Client: The target is a bacterial PqqD family protein: MDEKYFSRKACWHTMEGQLVVHDSFSEHAPRMITMEPWYAVVFMSADGEHTVGDFVIQMAAQYEAGEPAGLREQIHEIMGTLIEEGILRLHEEPEPLPTYFAEEYFEQDAEIRNQQMQADGLID

The starting minibinder is: MRIYNIGLKIKESKLRVEVEYNSPHSLTVRIYRGDEEYVFDLEDASEEEVEFVANFAYFLEDVFR

Predicted complex (target, then binder):
């Protein structure tokens, strides 16, 4: 897992400090999903340009006493959950996110977003 | 993690959505797919939850219009 890149697969927005995920494309869609802080950090870090290993190192650096025991395993478990829900995927090469997953939903132009999704085959 | 499932399967692209605010803590969402109507009632919710669900309902109409 650590050598793989990770990307989010859903639109999202924030409101009053809360991450809200709009799942339209997973096998379980349509769903609105809210997350506890650690899940939200992982989802928002999933930019397709960093490996899982890079993310673990980055998170470990936030702890003055060094990497907490079980940090990698906890991150792997969170990622496994998000993958099973269909809102995060792993891939072998870096891939920039499409704009409709990269930017906050409410900041996007609806016509341009739908056109991009259509060109990418996500909607008809 | 909290999941709000509206209980319809997105199979077709043309949805119409109507949102009715019953109070600051209650919302009714109606989703129309052809002749089918799907109704989701949110009750005893925080004002934030009402807004999140309304935003999601309009998002579905916007993407699958």
């Amino acid at each position: 897992m650590d050598e793989k890149y990770f990307s989010r697969k859903a639109c999202w927005h924030t409101m009053e400090g809360q991450l809200v995920v709009h799942d339209s494309f997973s096998e379980h869609a349509p769903r609105m999903i809210t997350m506890e802080p650690w899940y939200a950090v992982v989802f928002m870090s999933a930019d397709g340009e960093h490996t899982v290993g890079d993310f673990v190192i980055q998170m470990a650096a936030q702890y003055e006493a060094g990497e907490p025991a079980g940090l990698r395993e906890q991150i792997h478990e969170i990622m496994g959950t998000l993958i099973e829900e269909g809102i995060l995927r792993l891939h072998e090469e870096p891939e920039p996110l499409p704009t409709y997953f990269a930017e906050e939903y409410f900041e996007q132009d609806a016509e341009i977003r739908n056109q991009q999704m259509q060109a990418d085959g996500l909607i008809d | 993690m909290r999941i709000y499932n509206i209980g319809l399967k997105i199979k077709e692209s043309k949805l119409r959505v109507e949102v009715e605010y019953n109070s600051p803590h209650s919302l009714t969402v109606r989703i129309y797919r052809g002749d089918e109507e799907y109704v989701f009632d949110l009750e005893d919710a925080s004002e934030e939850e009402v807004e999140f669900v309304a935003n999601f309902a309009y998002f579905l109409e916007d993407v699958f219009r």

Consultant: Every structure and binding effect discussed here is computed, not measured.

Client: What does changing binder Glu48 to Leu, in the helix, do?

Consultant: The predicted effect is positive, making this mutant the incumbent, the design to build on. The starting binder has no reliable placement for comparing contacts, but Leu48 rests against target Met15 and Glu16. A nonpolar side chain plausibly suits methionine and avoids repelling the glutamate.

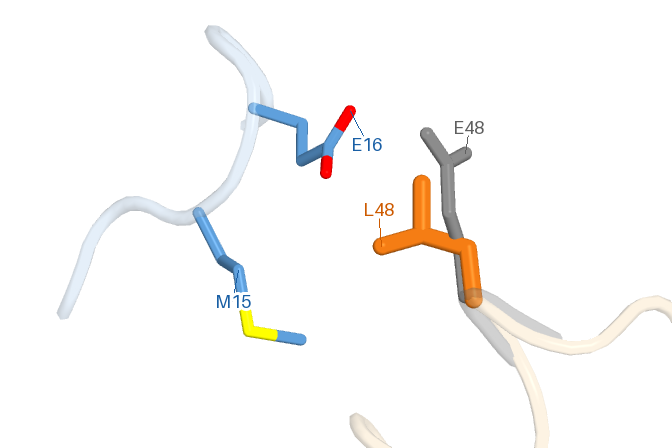
Glu48 to Leu, with the old side chain gray, the new one orange, and target Met15 and Glu16 blue. Dashes in these pictures mark polar contacts in a single prediction; the text follows the consensus of the predictions, so the two can differ.

Client: And Arg2 to Lys, in the first strand?

Consultant: It is expected to help, and is kept. Both residues form a backbone hydrogen bond with target Thr34, so the contacts leave the gain unexplained.

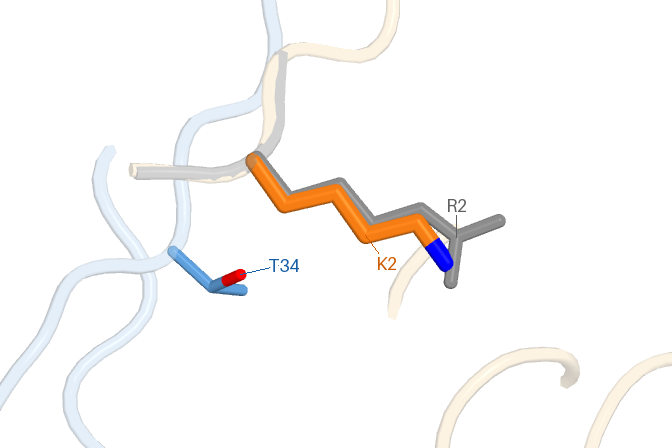
Arg2 to Lys beside target Thr34.

Client: What about Lys2 to Ile?

Consultant: The modelled interface deteriorates, so lysine stays. The backbone bond to target Thr34 survives here too, and cannot account for the preference.

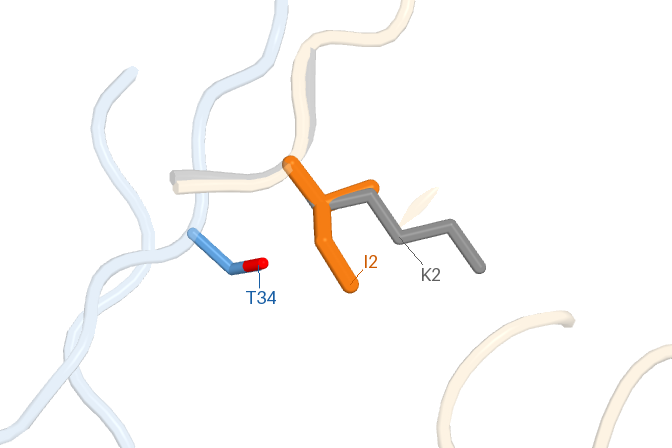
Lys2 to Ile beside target Thr34.

Client: Asn5 to Asp in that strand, together with Leu8 to Phe in the following loop?

Consultant: The pair is predicted to be advantageous and joins the incumbent. Asp5, like asparagine, lies against target Arg31, whose charge may suit an acid. Phe8 settles on target Pro30, which leucine only grazed, and binder Lys9 gains a hydrogen bond to the target's Glu27 backbone. Neither change can be credited alone.

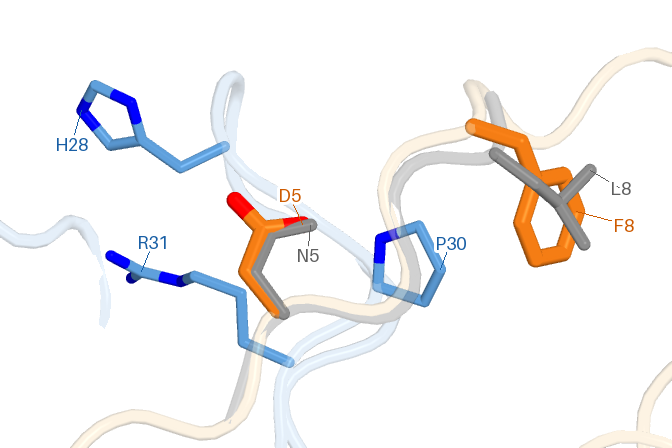
Asn5 to Asp and Leu8 to Phe, with target His28, Pro30 and Arg31.

Client: How does Met1 to Lys, at the binder's N-terminus, fare?

Consultant: It is expected to reduce affinity sharply, and is dropped. Methionine nestles against target Ile33, Met35, Tyr39 and Glu85, with a backbone hydrogen bond to Glu36. Lysine instead makes a salt bridge with Glu85, apparently poor compensation for the nonpolar packing.

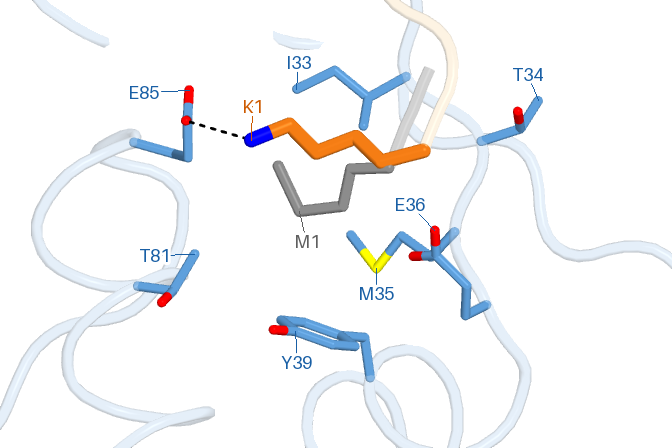
Met1 to Lys among target Ile33, Met35, Tyr39 and Glu85.

Client: Met1 to Ser?

Consultant: The predicted effect is strongly negative. Serine hydrogen-bonds to the target backbone at Thr34 and Glu36, but seems too small and polar to replace methionine's packing.

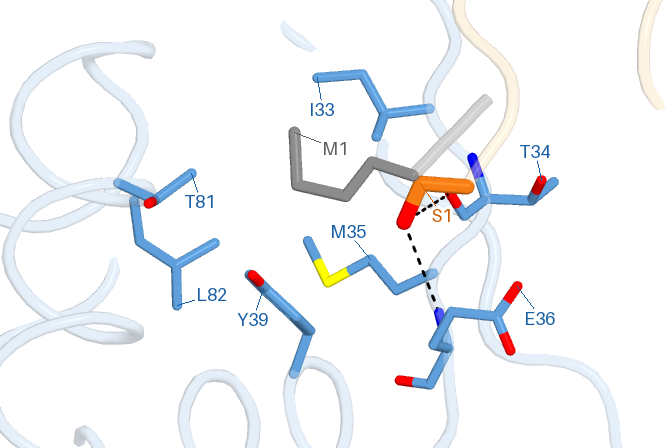
Met1 to Ser near target Thr34, Glu36 and Tyr39.

Client: Met1 to His?

Consultant: This is predicted to be very damaging, so Met1 remains. Histidine reaches target Met35 and Tyr39 but loses Ile33, Glu36 and Glu85. A rigid, polar ring probably fits less well than a flexible, nonpolar chain.

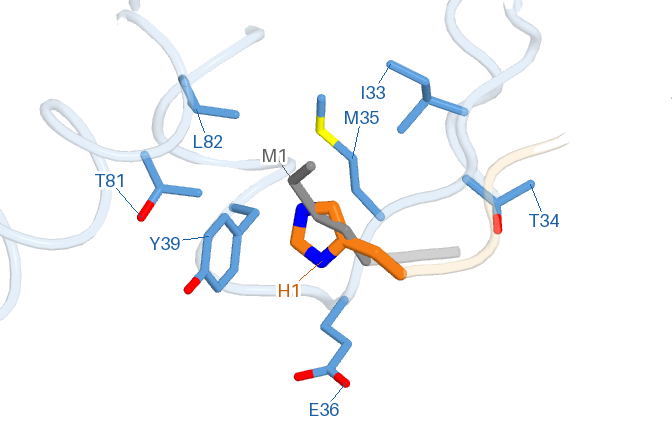
Met1 to His near target Ile33, Met35 and Tyr39.

Client: What happens with Phe52 to Gln, in the helix?

Consultant: The modelled interface improves greatly, giving a new incumbent. Phenylalanine touched target Met15, Gln18, Val20, Met32 and Thr34. Glutamine keeps the packing against Val20 and Met32 and hydrogen-bonds to Gln18, suggesting that a polar partner matters more here than bulk.

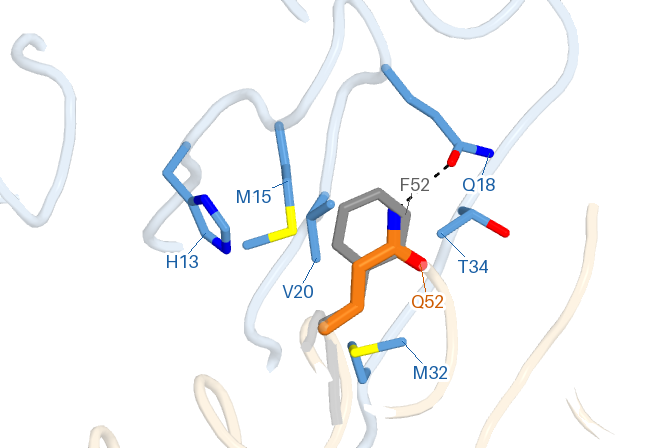
Phe52 to Gln with target Gln18, Val20 and Met32.

Client: Phe8 to Lys, back in the loop?

Consultant: That is expected to hurt, and Phe8 stays. Lysine only brushes target Ala29 and Pro30, as leucine did. An aromatic face likely offers the proline ring a better surface.

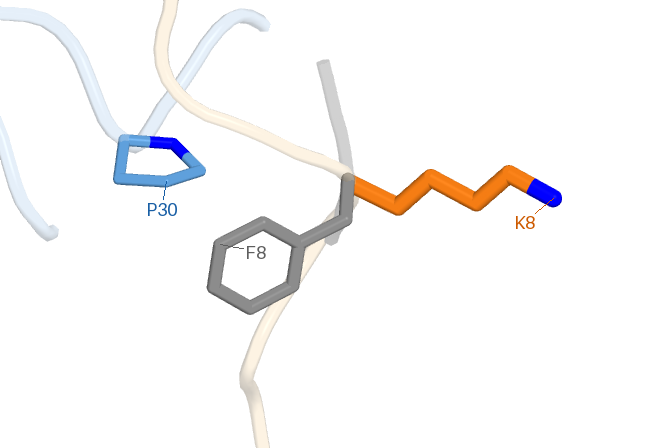
Phe8 to Lys beside target Pro30.

Client: Arg65 to Met, at the C-terminus?

Consultant: The predicted effect is neutral, so the incumbent stands. Arginine merely skims target Ala110, Glu111 and Asn114, and methionine skims only Asn114, so little seems at stake.

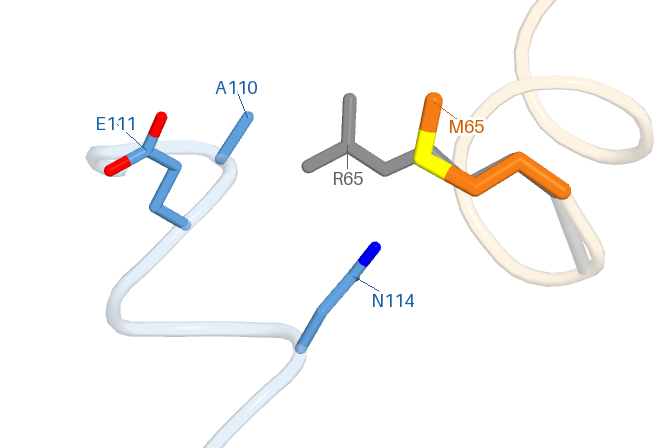
Arg65 to Met near target Ala110, Glu111 and Asn114.

Client: And Met1 to Lys, now with Gln52 in the binder?

Consultant: Again it is predicted to be highly damaging, and is discarded. Lysine retains the backbone bond to target Glu36 and pairs with Glu85, which points to the lost packing as the likely cost.

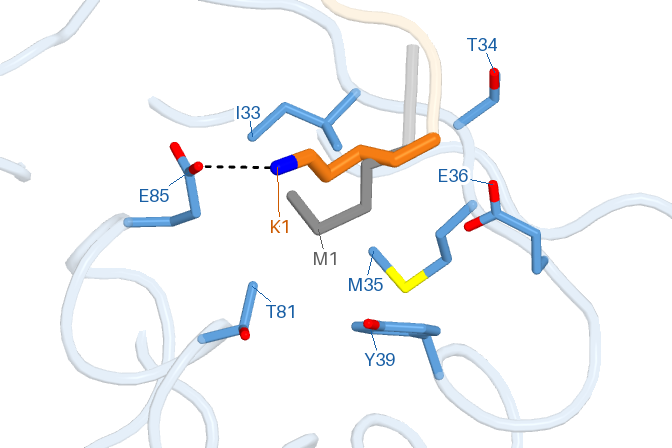
Met1 to Lys with target Glu36, Tyr39 and Glu85.

Client: What about binder Arg33 to Glu, in the third strand?

Consultant: It is expected to enhance affinity, and this mutant becomes the incumbent. Neither residue holds a steady target contact, so the effect is presumably indirect. Binder Glu12 no longer sits against the like-charged target Asp124, while binder Ser13 touches and hydrogen-bonds to that aspartate. Binder Lys9 also gains a bond to the target's Ala29 backbone.

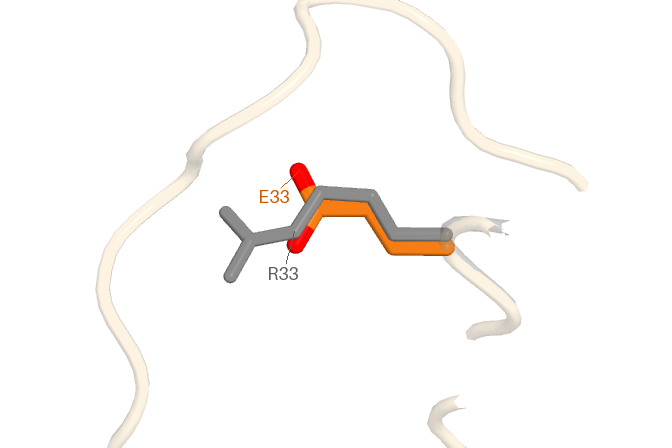
Arg33 to Glu, with no target residue close enough to draw.

Client: Met1 to Tyr, combined with Tyr4 to Leu in the first strand?

Consultant: The modelled interface deteriorates badly, and neither is kept. Tyr1 preserves methionine's contacts, adding target Thr81 and a hydrogen bond to Glu85. Leu4 keeps the backbone bond to target Met32 but stops packing against it, and binder Lys9 loses its bond to target Ala29. Either change could be responsible.

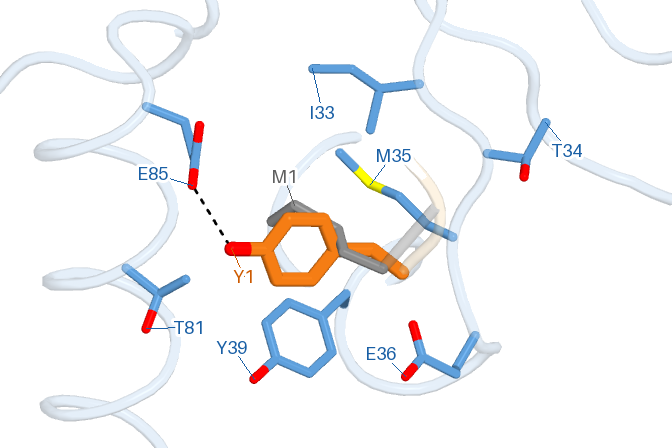
Met1 to Tyr among target Tyr39, Thr81 and Glu85.

Client: Tyr4 to Met alone?

Consultant: The predicted effect is negative, so Tyr4 stays. Both residues lie against target Met32 and bond to its backbone. The ring may fit better, though the contacts do not show why.

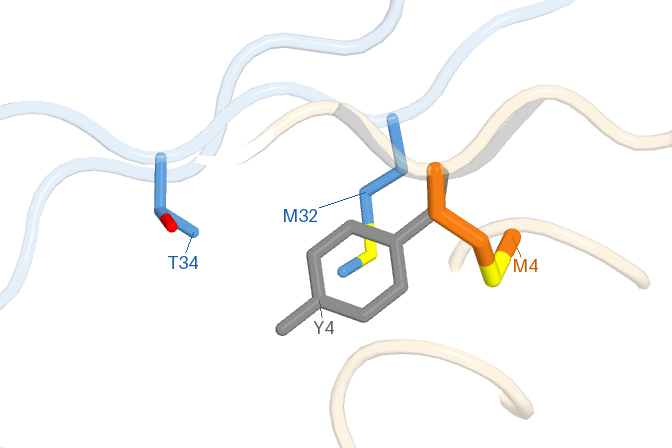
Tyr4 to Met beside target Met32 and Thr34.

Client: Asn55 to Ala, in the helix?

Consultant: It is predicted to be tolerated, without displacing the incumbent. Alanine still touches target Phe106, so the amide seems dispensable. Binder Ile6 and Gln52 gain packing with target Pro30 and Met15 respectively, perhaps offsetting lost hydrogen bonds to target Ala29 and Asp124.

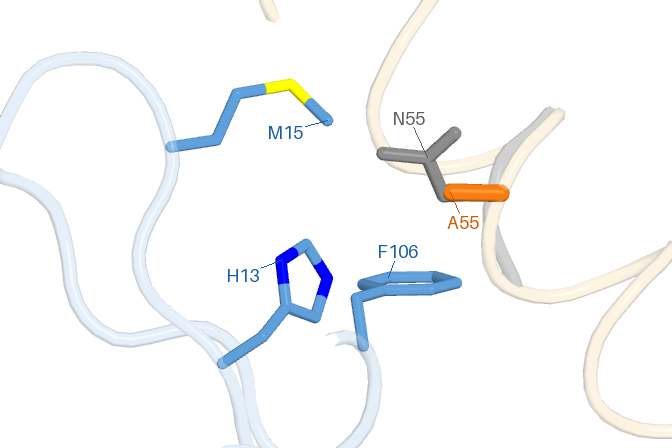
Asn55 to Ala near target His13, Met15 and Phe106.

Client: Phe64 to Met, in the C-terminal loop?

Consultant: This one is expected to reduce affinity, and is set aside. Phenylalanine leans on target Ser24 and Ile123, whereas methionine scarcely reaches Ser24. The broad ring probably spans the two better.

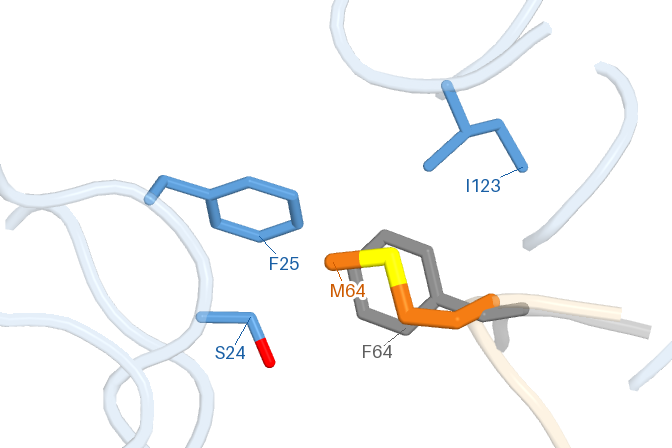
Phe64 to Met with target Ser24, Phe25 and Ile123.

Client: Phe59 to Gly, in the helix?

Consultant: The modelled interface is about as good, and the incumbent keeps Phe59. The ring's packing against target Cys11, His22, Ser24 and Tyr105 disappears, as does binder Asp62's hydrogen bond to Tyr105. In possible compensation, glycine's backbone bonds to Tyr105, and binder Val63 meets target Phe25 and Tyr105.

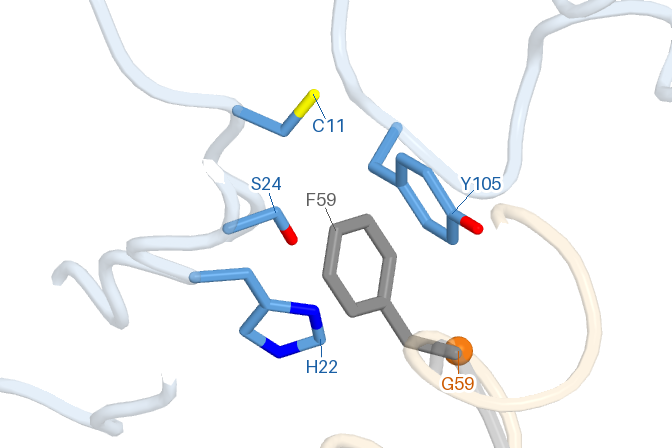
Phe59 to Gly among target Cys11, His22, Ser24 and Tyr105.

Client: Tyr4 to Glu with Asp5 to Leu?

Consultant: Together they are expected to hurt severely, and are not adopted. Glu4 keeps both kinds of contact with target Met32, but Leu5 only grazes target Pro30 and Arg31, and binder Lys9 loses its bond to target Ala29. Removing the ring and the acid beside Arg31 may both contribute.

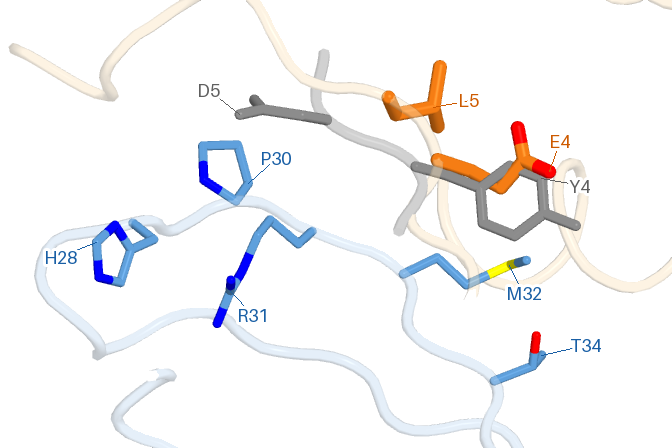
Tyr4 to Glu and Asp5 to Leu, with target Pro30, Arg31 and Met32.

Client: Which design comes out best overall?

Consultant: The one carrying Arg2 to Lys, Asn5 to Asp, Leu8 to Phe, Arg33 to Glu, Glu48 to Leu and Phe52 to Gln. It is predicted to be far better than the start, with a confidently modelled interface. Its sequence is: MKIYDIGFKIKESKLRVEVEYNSPHSLTVRIYEGDEEYVFDLEDASELEVEQVANFAYFLEDVFR

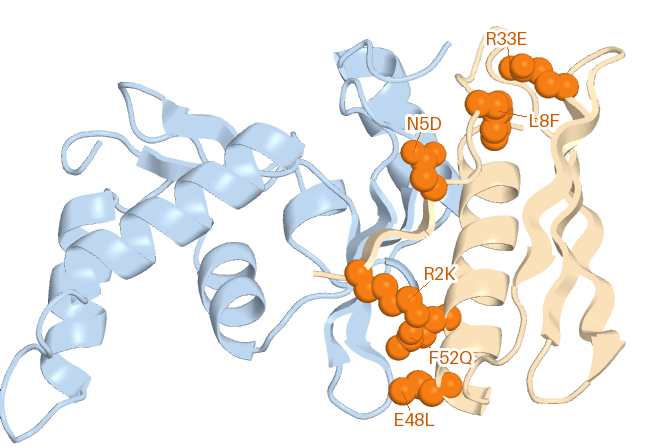
The final complex, with the target pale blue, the binder pale orange and side chains that differ from the start as orange spheres.

Client: So what does this target want from a binder?

Consultant: The predictions favor a strand whose backbone pairs with target Met32 and Thr34, led by a flexible, nonpolar Met1 against target Ile33, Met35 and Tyr39. Along the binder they prefer Lys2 and aromatic rings at Tyr4, Phe8 and Phe64, the rings meeting target Met32, Pro30 and Ile123 respectively. Binder Asp5 plausibly suits target Arg31, though no mutant isolates it.

In the binder's helix, they favor nonpolar Leu48 beside target Met15 and a hydrogen-bonding Gln52 facing target Gln18. Away from the interface, binder position 33 does better with glutamate than arginine, while positions 55, 59 and 65 tolerate the one replacement each receives. Above all, the predictions argue against lysine, serine or histidine at position 1 and phenylalanine at 52, and then against giving up the rings at 4, 8 and 64.